A histidine stood near one end of the binding site on the HNH endonuclease of Ralstonia pseudosolanacearum, its ring able both to form hydrogen bonds and to offer a flat surface for packing. From this polar patch, the site ran along helices that mixed hydrophobic and charged side chains.

The target sequence was: MTNPYVYGKSRHQRTEKPGQYKNYRRYKPTLRVEFKHRCVYCCAPDGDRPESYAVEHYLPKKDFPRLECTYENLFYACISCNTRKGAYWPRGPELKAGRFIPNPCDHVMFQHLRFNGVTVEAKTEAGRFAVAMLDLNSPQATQHRTNVVTALDLLKEKIESFEKARNRLELKHRQASISTTDYQSALATIDGQLAALSSSIGMLAGR

The starting design, a minibinder of 76 residues, was: MSEAEEILKEIQEELVEQIMKIAEKANSEQMYYFMIRLVENLIKTMSSKDAIDELESLLKALKKNLRKMKRRRRRR

In silico complex, binder last:
């Protein structure tokens, strides 16, 4: 099972090669693939609902209009992180004090931010600034992460239970306790349920 | 009921029970959308009328709660 709440231990290397668009919103499908369906700042998966996520400008378009449609300036972010970051850009004194939001492609996010369970721990001044600015540990955010982790753990447990049931059916069939017809029908049902559970884990944890 | 059907009923009832517990804790639009998709996918795989009926009732409740949550967000 993949826990989505993990910050990268290296700078993100862009692998997608989109075309040149005059509307920055057209980059969203590419950014979604690039960042594995998760917000780059809080790691929250989009749950296969990209309409609730945004194309985020690291260098704000108000201050950097020439970068509005520059792919290297664009990220995939949930609405909360995108809205809270807004048009903020630190001035020289704030940059020197380390008060900036780390850029996943220029910085190693893990050096600044780490998950302890469902809580984001800041490791640097920039990490502390990002946690505060983006409100990464709001009650709403931590409760949501708790719900996601709980659901993932329960779904994994049920996959294991269905796999064990599959093994029980095989043993009973070998012992002639159930017919081949009943065995094959039950296997088809279990395999369908396993596929549905696995698909749901993928949706909830990101891609 | 065959032994195979008994095994399926047991594991399906356990699954439905756990789905209900997760659904009770849902308190965000994202979790409601996830739960709705999970229940829709699982209904397709169920063999028991009772399990299908329970999940259909849950699906209806989840959709209602999502609409209520969306109305409250708009009013803020």

The binder laid two helices against the target, with the loop between them beside that histidine, His144, and the target's Asn147. Each variant was compared with the working design, the best one up to that point. All structures and effects described here were computed, and none was confirmed by experiment.

The first swap, Q18E, replaced a glutamine in the binder's first helix that rested against target Lys158. Predicted binding was essentially unchanged, and the starting design was kept. Glu18 lay against the same lysine without forming a salt bridge, so the added charge appeared to go unused.

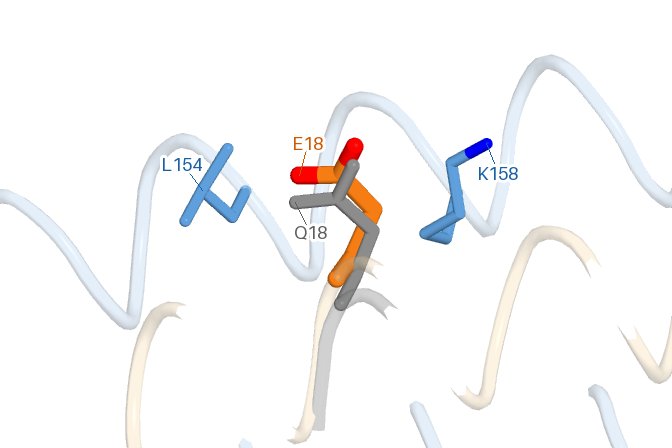
Q18E beside target Leu154 and Lys158, with the old side chain in gray, the new one in orange and target residues in blue. Only one of the repeated predictions is pictured each time, with dashes for its possible hydrogen bonds; some don't hold up in repeat predictions, and the text doesn't count them.

A26I enlarged a loop alanine that had no stable contact with the target. The predicted effect was positive, and this variant became the working design. Ile26 only grazed target Asn147, but binder Asn27 now met target Gln143, and new hydrogen bonds joined binder Gln30 to the backbone of target Asp46 and the backbone of binder Leu42 to target Gln193. Although the first helix lost some packing, the larger residue may have helped by settling the loop and its neighbors.

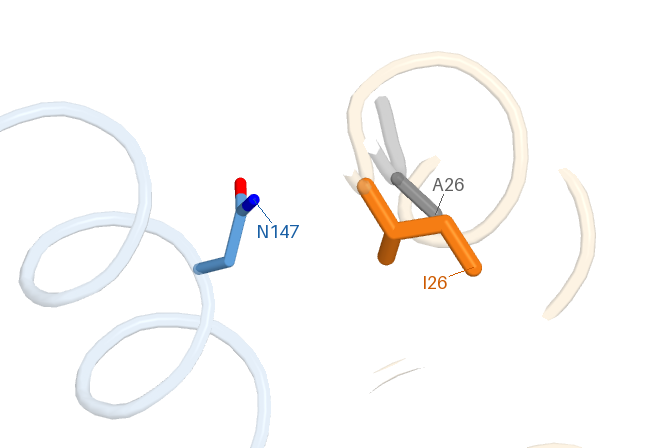
A26I next to target Asn147.

In the second helix, F34W replaced a phenylalanine lying against target Ser200, Met203 and Leu204. The variant performed about as well as the working design in silico and was not adopted. Trp34 reached target Ala151 and Leu155 and hydrogen-bonded to the Ser200 backbone, but it left Met203, and binder Leu38 moved from Leu155 to Ser200. The larger ring seemed mainly to redistribute the packing.

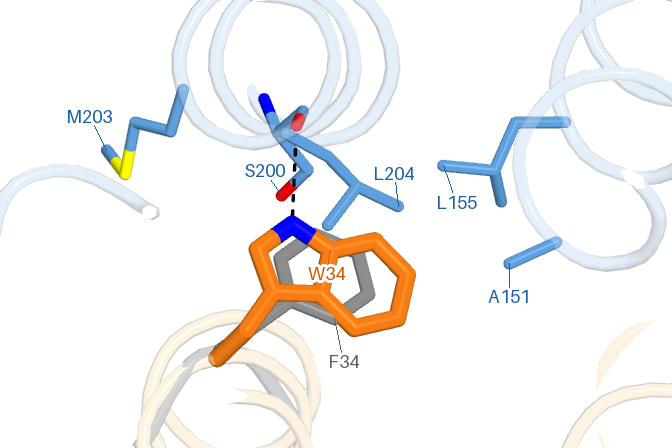
F34W among target Ala151, Leu155, Ser200, Met203 and Leu204.

S28T added a methyl group to a loop serine that hydrogen-bonded to target His144. The predicted effect was neutral, and serine stayed. Thr28 preserved the bond and also leaned on the histidine, suggesting that either small hydroxyl residue could serve.

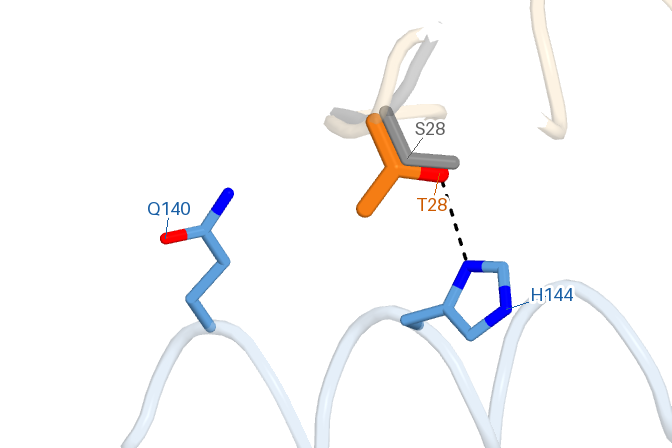
S28T with target Gln140 and His144.

E24K reversed the charge of a first-helix residue with no lasting target contact. Expected affinity remained about the same, and the swap was dropped. Lys24 found no partner either, which probably explained the indifference to charge.

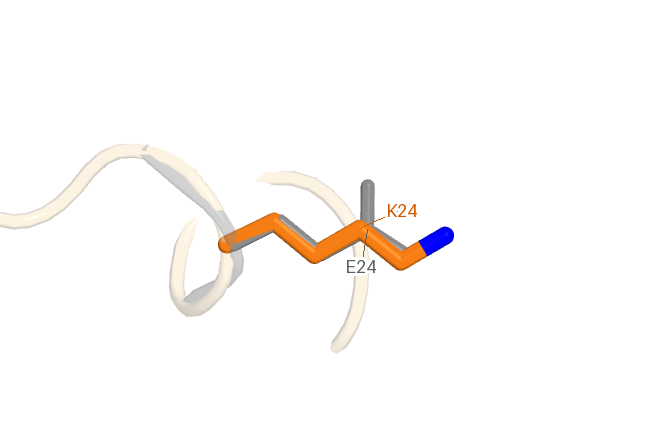
E24K, with no target residue near enough to be drawn.

I26H put a polar ring where the loop isoleucine had brushed target Asn147. Predicted binding was about unchanged, so Ile26 was retained. His26 hydrogen-bonded to Asn147 and packed against it and target Thr150, while the backbone of binder Lys25 lost its own bond to Asn147. These changes may have offset each other, and bulk beyond alanine seemed to matter more here than polarity.

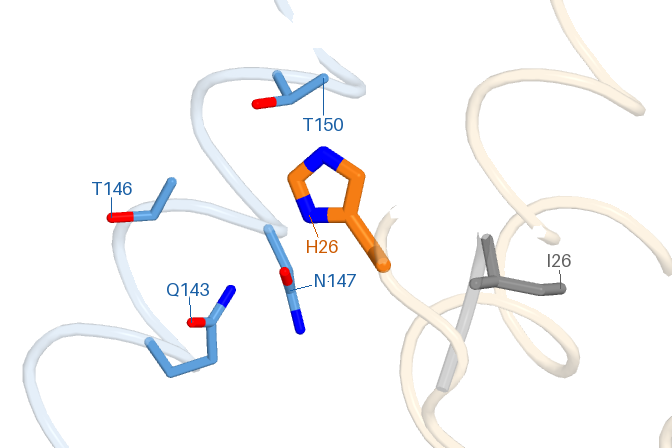
I26H near target Gln143, Thr146, Asn147 and Thr150, with the old binder laid onto the new pose.

The next variant combined L15Q, T45V and M46S. Binder Leu15 had rested on target Lys158 and Phe162, Thr45 had touched target Gly192 and hydrogen-bonded to Gln193, and Met46 had packed against that same glutamine. The combination outperformed the working design in silico and replaced it.

Binder Gln15 and Ser46 now both hydrogen-bonded to Gln193, while Val45 packed against it and Gly192. Binder Leu8 took up contact with Phe162, and Gln18 gained hydrogen bonds to target Glu157 and Lys158. Since a glutamine amide both donates and accepts hydrogen bonds, better partners for Gln193 offered a plausible explanation, though no single swap could be credited.

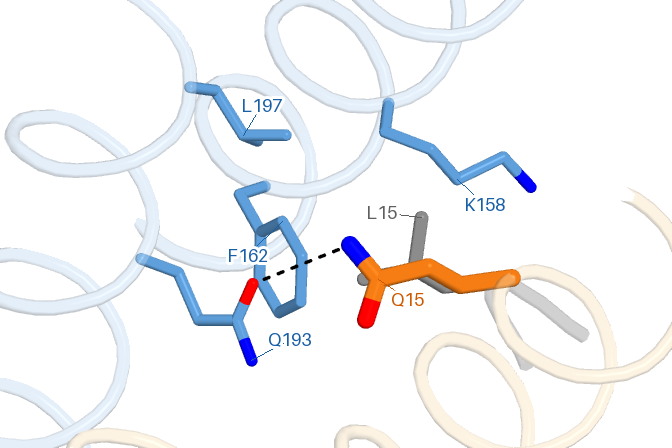
L15Q with target Lys158, Phe162, Gln193 and Leu197.

E3P, E14Q and Q30N were made together. Binder Glu3 and Glu14 had formed salt bridges with target Lys172 and Lys158, respectively, and Gln30 had engaged target His144 and the Asp46 backbone. The net predicted effect was negligible, and none was kept. Pro3 met target Ile178, Gln14 barely reached Lys158, and Asn30 added hydrogen bonds to target Arg49 and Ser52. Those bonds, along with relief of the repulsion between binder Glu14 and target Glu157, may have balanced the lost salt bridges.

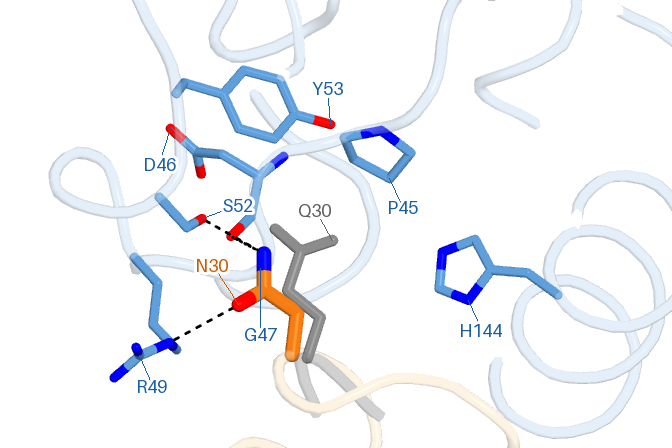
Q30N among target Pro45, Asp46, Gly47, Arg49, Ser52, Tyr53 and His144.

K25N altered a binder residue whose backbone hydrogen-bonded to target Asn147. Predicted binding held level, and lysine remained. Asn25 made the same bond, as might be expected of a main-chain interaction, while binder Asn27 lost its bond to Asn147 at no evident cost.

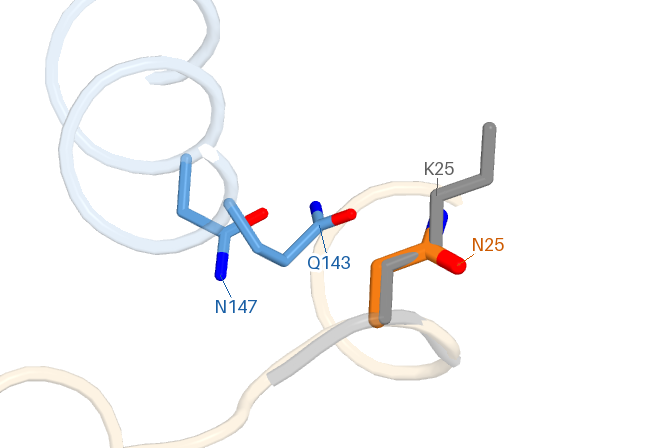
K25N beside target Gln143 and Asn147.

Q18E was then tried again, now that binder Gln18 touched target Leu154 and hydrogen-bonded to Glu157 and Lys158. The swap was expected to leave affinity much as it was and was not carried forward. This time Glu18 formed a salt bridge with Lys158, but it also sat close to Glu157, so attraction and repulsion probably canceled.

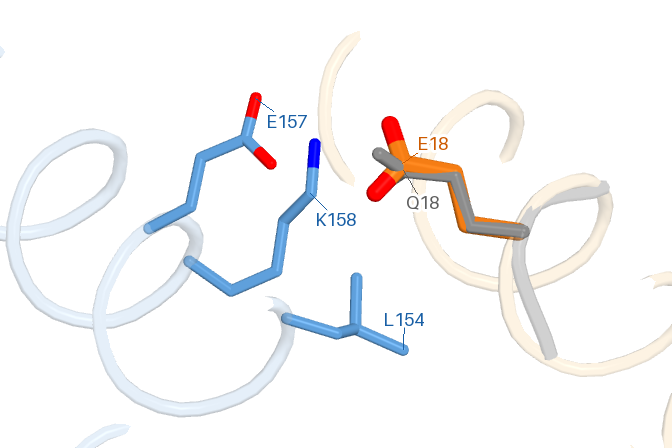
Q18E with target Leu154, Glu157 and Lys158.

Another variant joined E3M, I19N and F34S. Binder Glu3 had paired with target Lys172, Ile19 had skimmed Leu154, and Phe34 had covered Ser200, Met203 and Leu204. Predicted binding was greatly reduced, and the variant was discarded. The binder shifted, with Met3 against target Lys172, Ser177 and Ile178, Asn19 bonded to Lys158, and Ser34 bonded to Asn147. Removing the ring from a hydrophobic patch was a likely cause, consistent with the tolerance of tryptophan there, but the other swaps could have contributed.

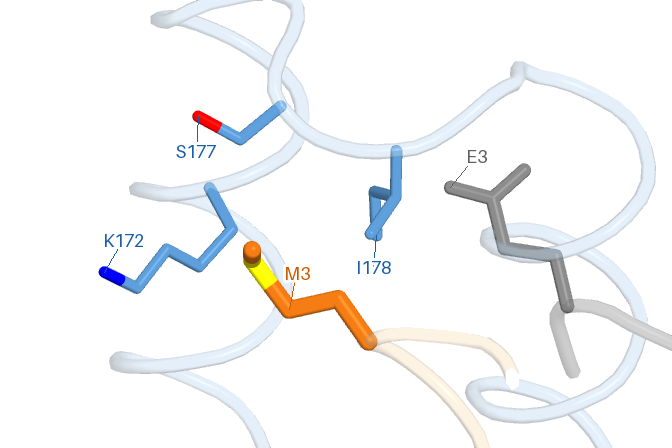
E3M near target Lys172, Ser177 and Ile178, with the old binder laid onto the new pose.

L8F enlarged a first-helix leucine nestled among target Phe162, Ala186, Thr189 and Ile190. The predicted effect was negative, so leucine stayed. Phe8 kept those neighbors and added target Leu169, yet binder Gln15 and Ser46 lost their hydrogen bonds to target Gln193, as did Asn27 to Asn147. The ring may have been too bulky to fit without disturbing polar contacts farther along.

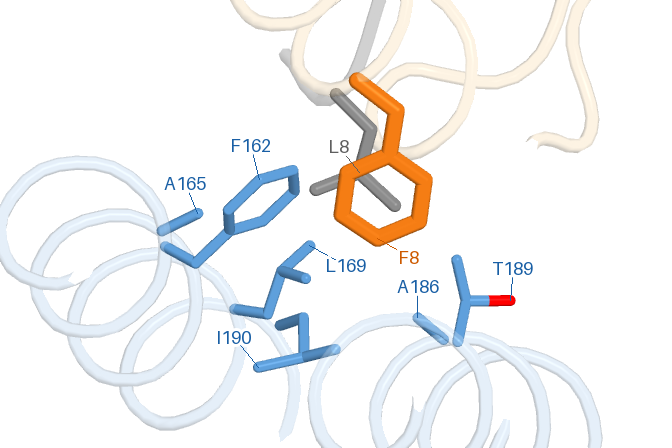
L8F among target Phe162, Ala165, Leu169, Ala186, Thr189 and Ile190.

L8A shortened the same leucine, accompanied by S28T at the serine bonded to target His144 and L42K at a leucine lightly touching target Gln193, Ala196 and Leu197. This variant underperformed by a wide margin in silico and was set aside. Ala8 retained only target Phe162, Thr28 behaved as before, and Lys42 bonded to Gln193, which lost its bonds to binder Gln15 and Ser46. Because S28T alone had been neutral earlier, the underfilled pocket, the competing lysine or both were the likelier causes.

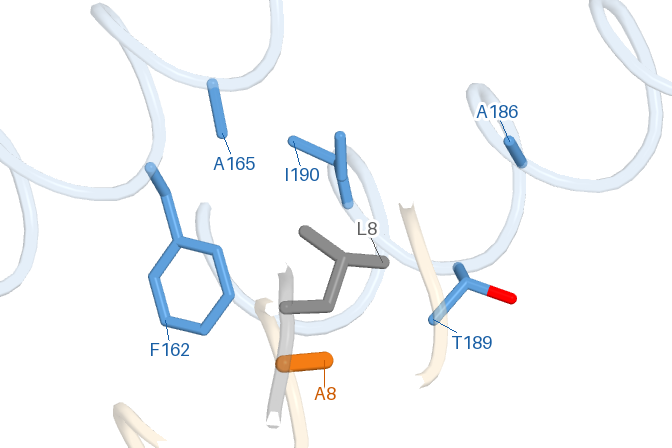
L8A with target Phe162, Ala165, Ala186, Thr189 and Ile190.

I11L, Q12E and L38M followed as a group. Binder Ile11 had contacted target Ser161 and Phe162, Gln12 had grazed Phe162, Thr189 and Gln193, and Leu38 had rested on Leu155. Predicted binding hardly moved, and the working design stood. Leu11 still met Phe162, Glu12 stayed peripheral, and Met38 turned to target Ser200. Hydrophobic replacements of similar size seemed tolerable, at least in this combination.

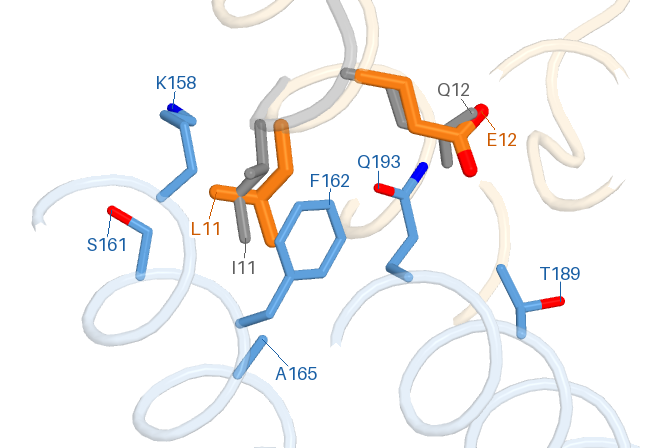
I11L and Q12E near target Lys158, Ser161, Phe162, Ala165, Thr189 and Gln193.

E3G, N27L and Y33E involved both ends of the interface. Binder Glu3 had paired with target Lys172, Asn27 had touched target Gln143 and bonded to Asn147 and the Gln140 backbone, and Tyr33 had lain against target Arg49. Together they were predicted to diminish binding sharply and were not retained. Gly3 scarcely reached target Ile178, and neither Leu27 nor Glu33 held a stable contact. Leucine's side chain could not replace the amide's hydrogen bonds, but that loss could not be separated from the others.

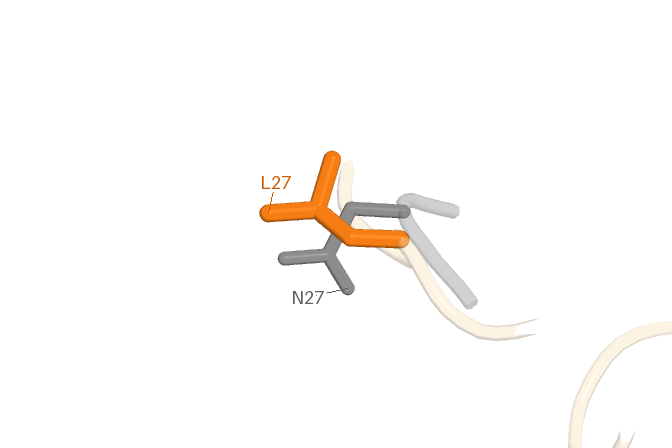
N27L, with the old binder laid onto the new pose and no target residue close enough to be drawn.

M31E, L38F and N41L all fell in the second helix. Binder Met31 had packed against target His144, Asn147 and Val148, Leu38 had met Leu155, and Asn41 had just reached Ala196. The set was expected to reduce affinity substantially and was rejected. In a shifted pose, Glu31 touched only His144, although Phe38 spread across target Ala151, Leu155 and Leu204, and Leu41 met Ser200 and Leu204. A charge in methionine's partly nonpolar niche, or crowding farther along the helix, may have displaced the binder.

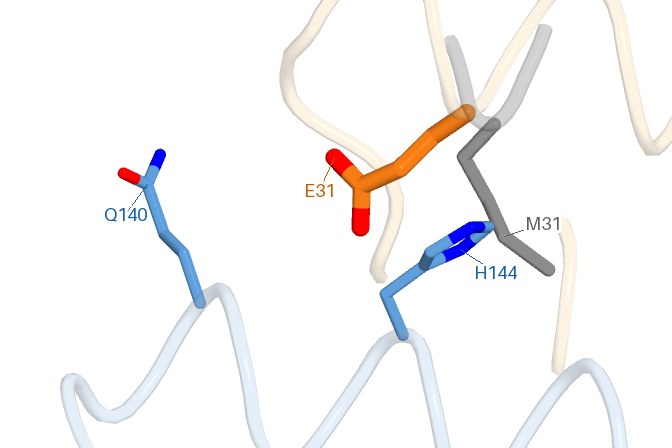
M31E near target Gln140 and His144, with the old binder laid onto the new pose.

I11Y, M31V and S47Y changed the isoleucine on target Ser161 and Phe162, the methionine on His144, Asn147 and Val148, and a loop serine on Thr189. The predicted effect was strongly negative, and the swaps were left behind. Tyr11 added target Ala165, Val31 no longer reached His144, and Tyr47 stayed on Thr189, while binder Leu8 lost target Phe162. Valine may have been too short or the tyrosines too large, but the contacts did not settle which.

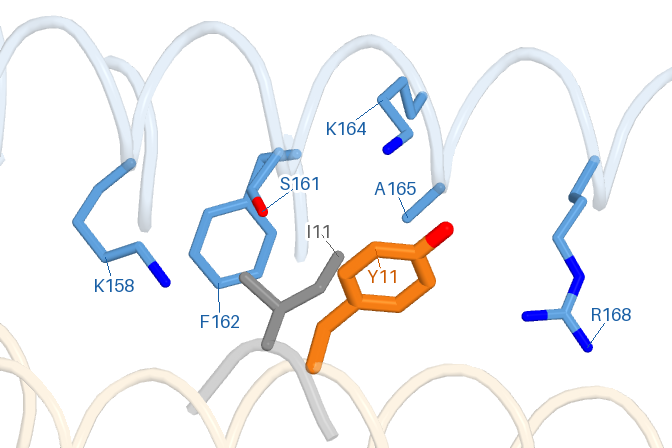
I11Y among target Lys158, Ser161, Phe162, Lys164, Ala165 and Arg168.

The best design overall therefore carried L15Q, A26I, T45V and M46S. It far outperformed the starting design in silico, and its interface was predicted with confidence.

Its sequence was: MSEAEEILKEIQEEQVEQIMKIAEKINSEQMYYFMIRLVENLIKVSSSKDAIDELESLLKALKKNLRKMKRRRRRR

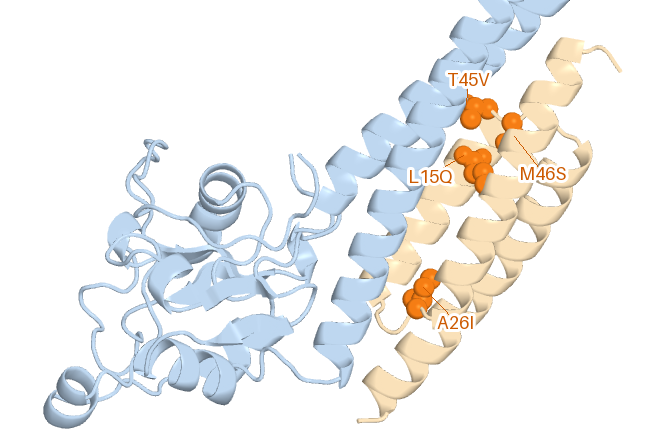
The whole final complex, with the target in pale blue, the binder in pale orange and the side chains that differ from the start as orange spheres.

Taken together, the predictions favored a binder with well-fitted hydrophobic side chains and polar partners for the target's amides. The first helix was best served by leucine at position 8, against target Phe162 and Ile190, with an aliphatic residue at 11. In the second helix, the predictions favored an aromatic ring at 34, over target Ser200 and Leu204, and, on the evidence of combined swaps only, a long nonpolar chain at 31 and leucine or methionine at 38. Around target Gln193, the preferred set was binder Gln15, Val45 and Ser46. Near target His144 and Asn147, the favored loop had a residue larger than alanine at 26, a small hydroxyl residue at 28 and, less certainly, asparagine at 27.

Changing the charge at binder positions 18, 24 or 25 brought no predicted gain. The clearest swap to avoid was phenylalanine at 8, which reduced predicted binding on its own despite touching more of the target. The predictions also disfavored combinations that shrank position 8 or 34, shortened or charged position 31, or stripped the contacts of positions 3, 27 and 33 together.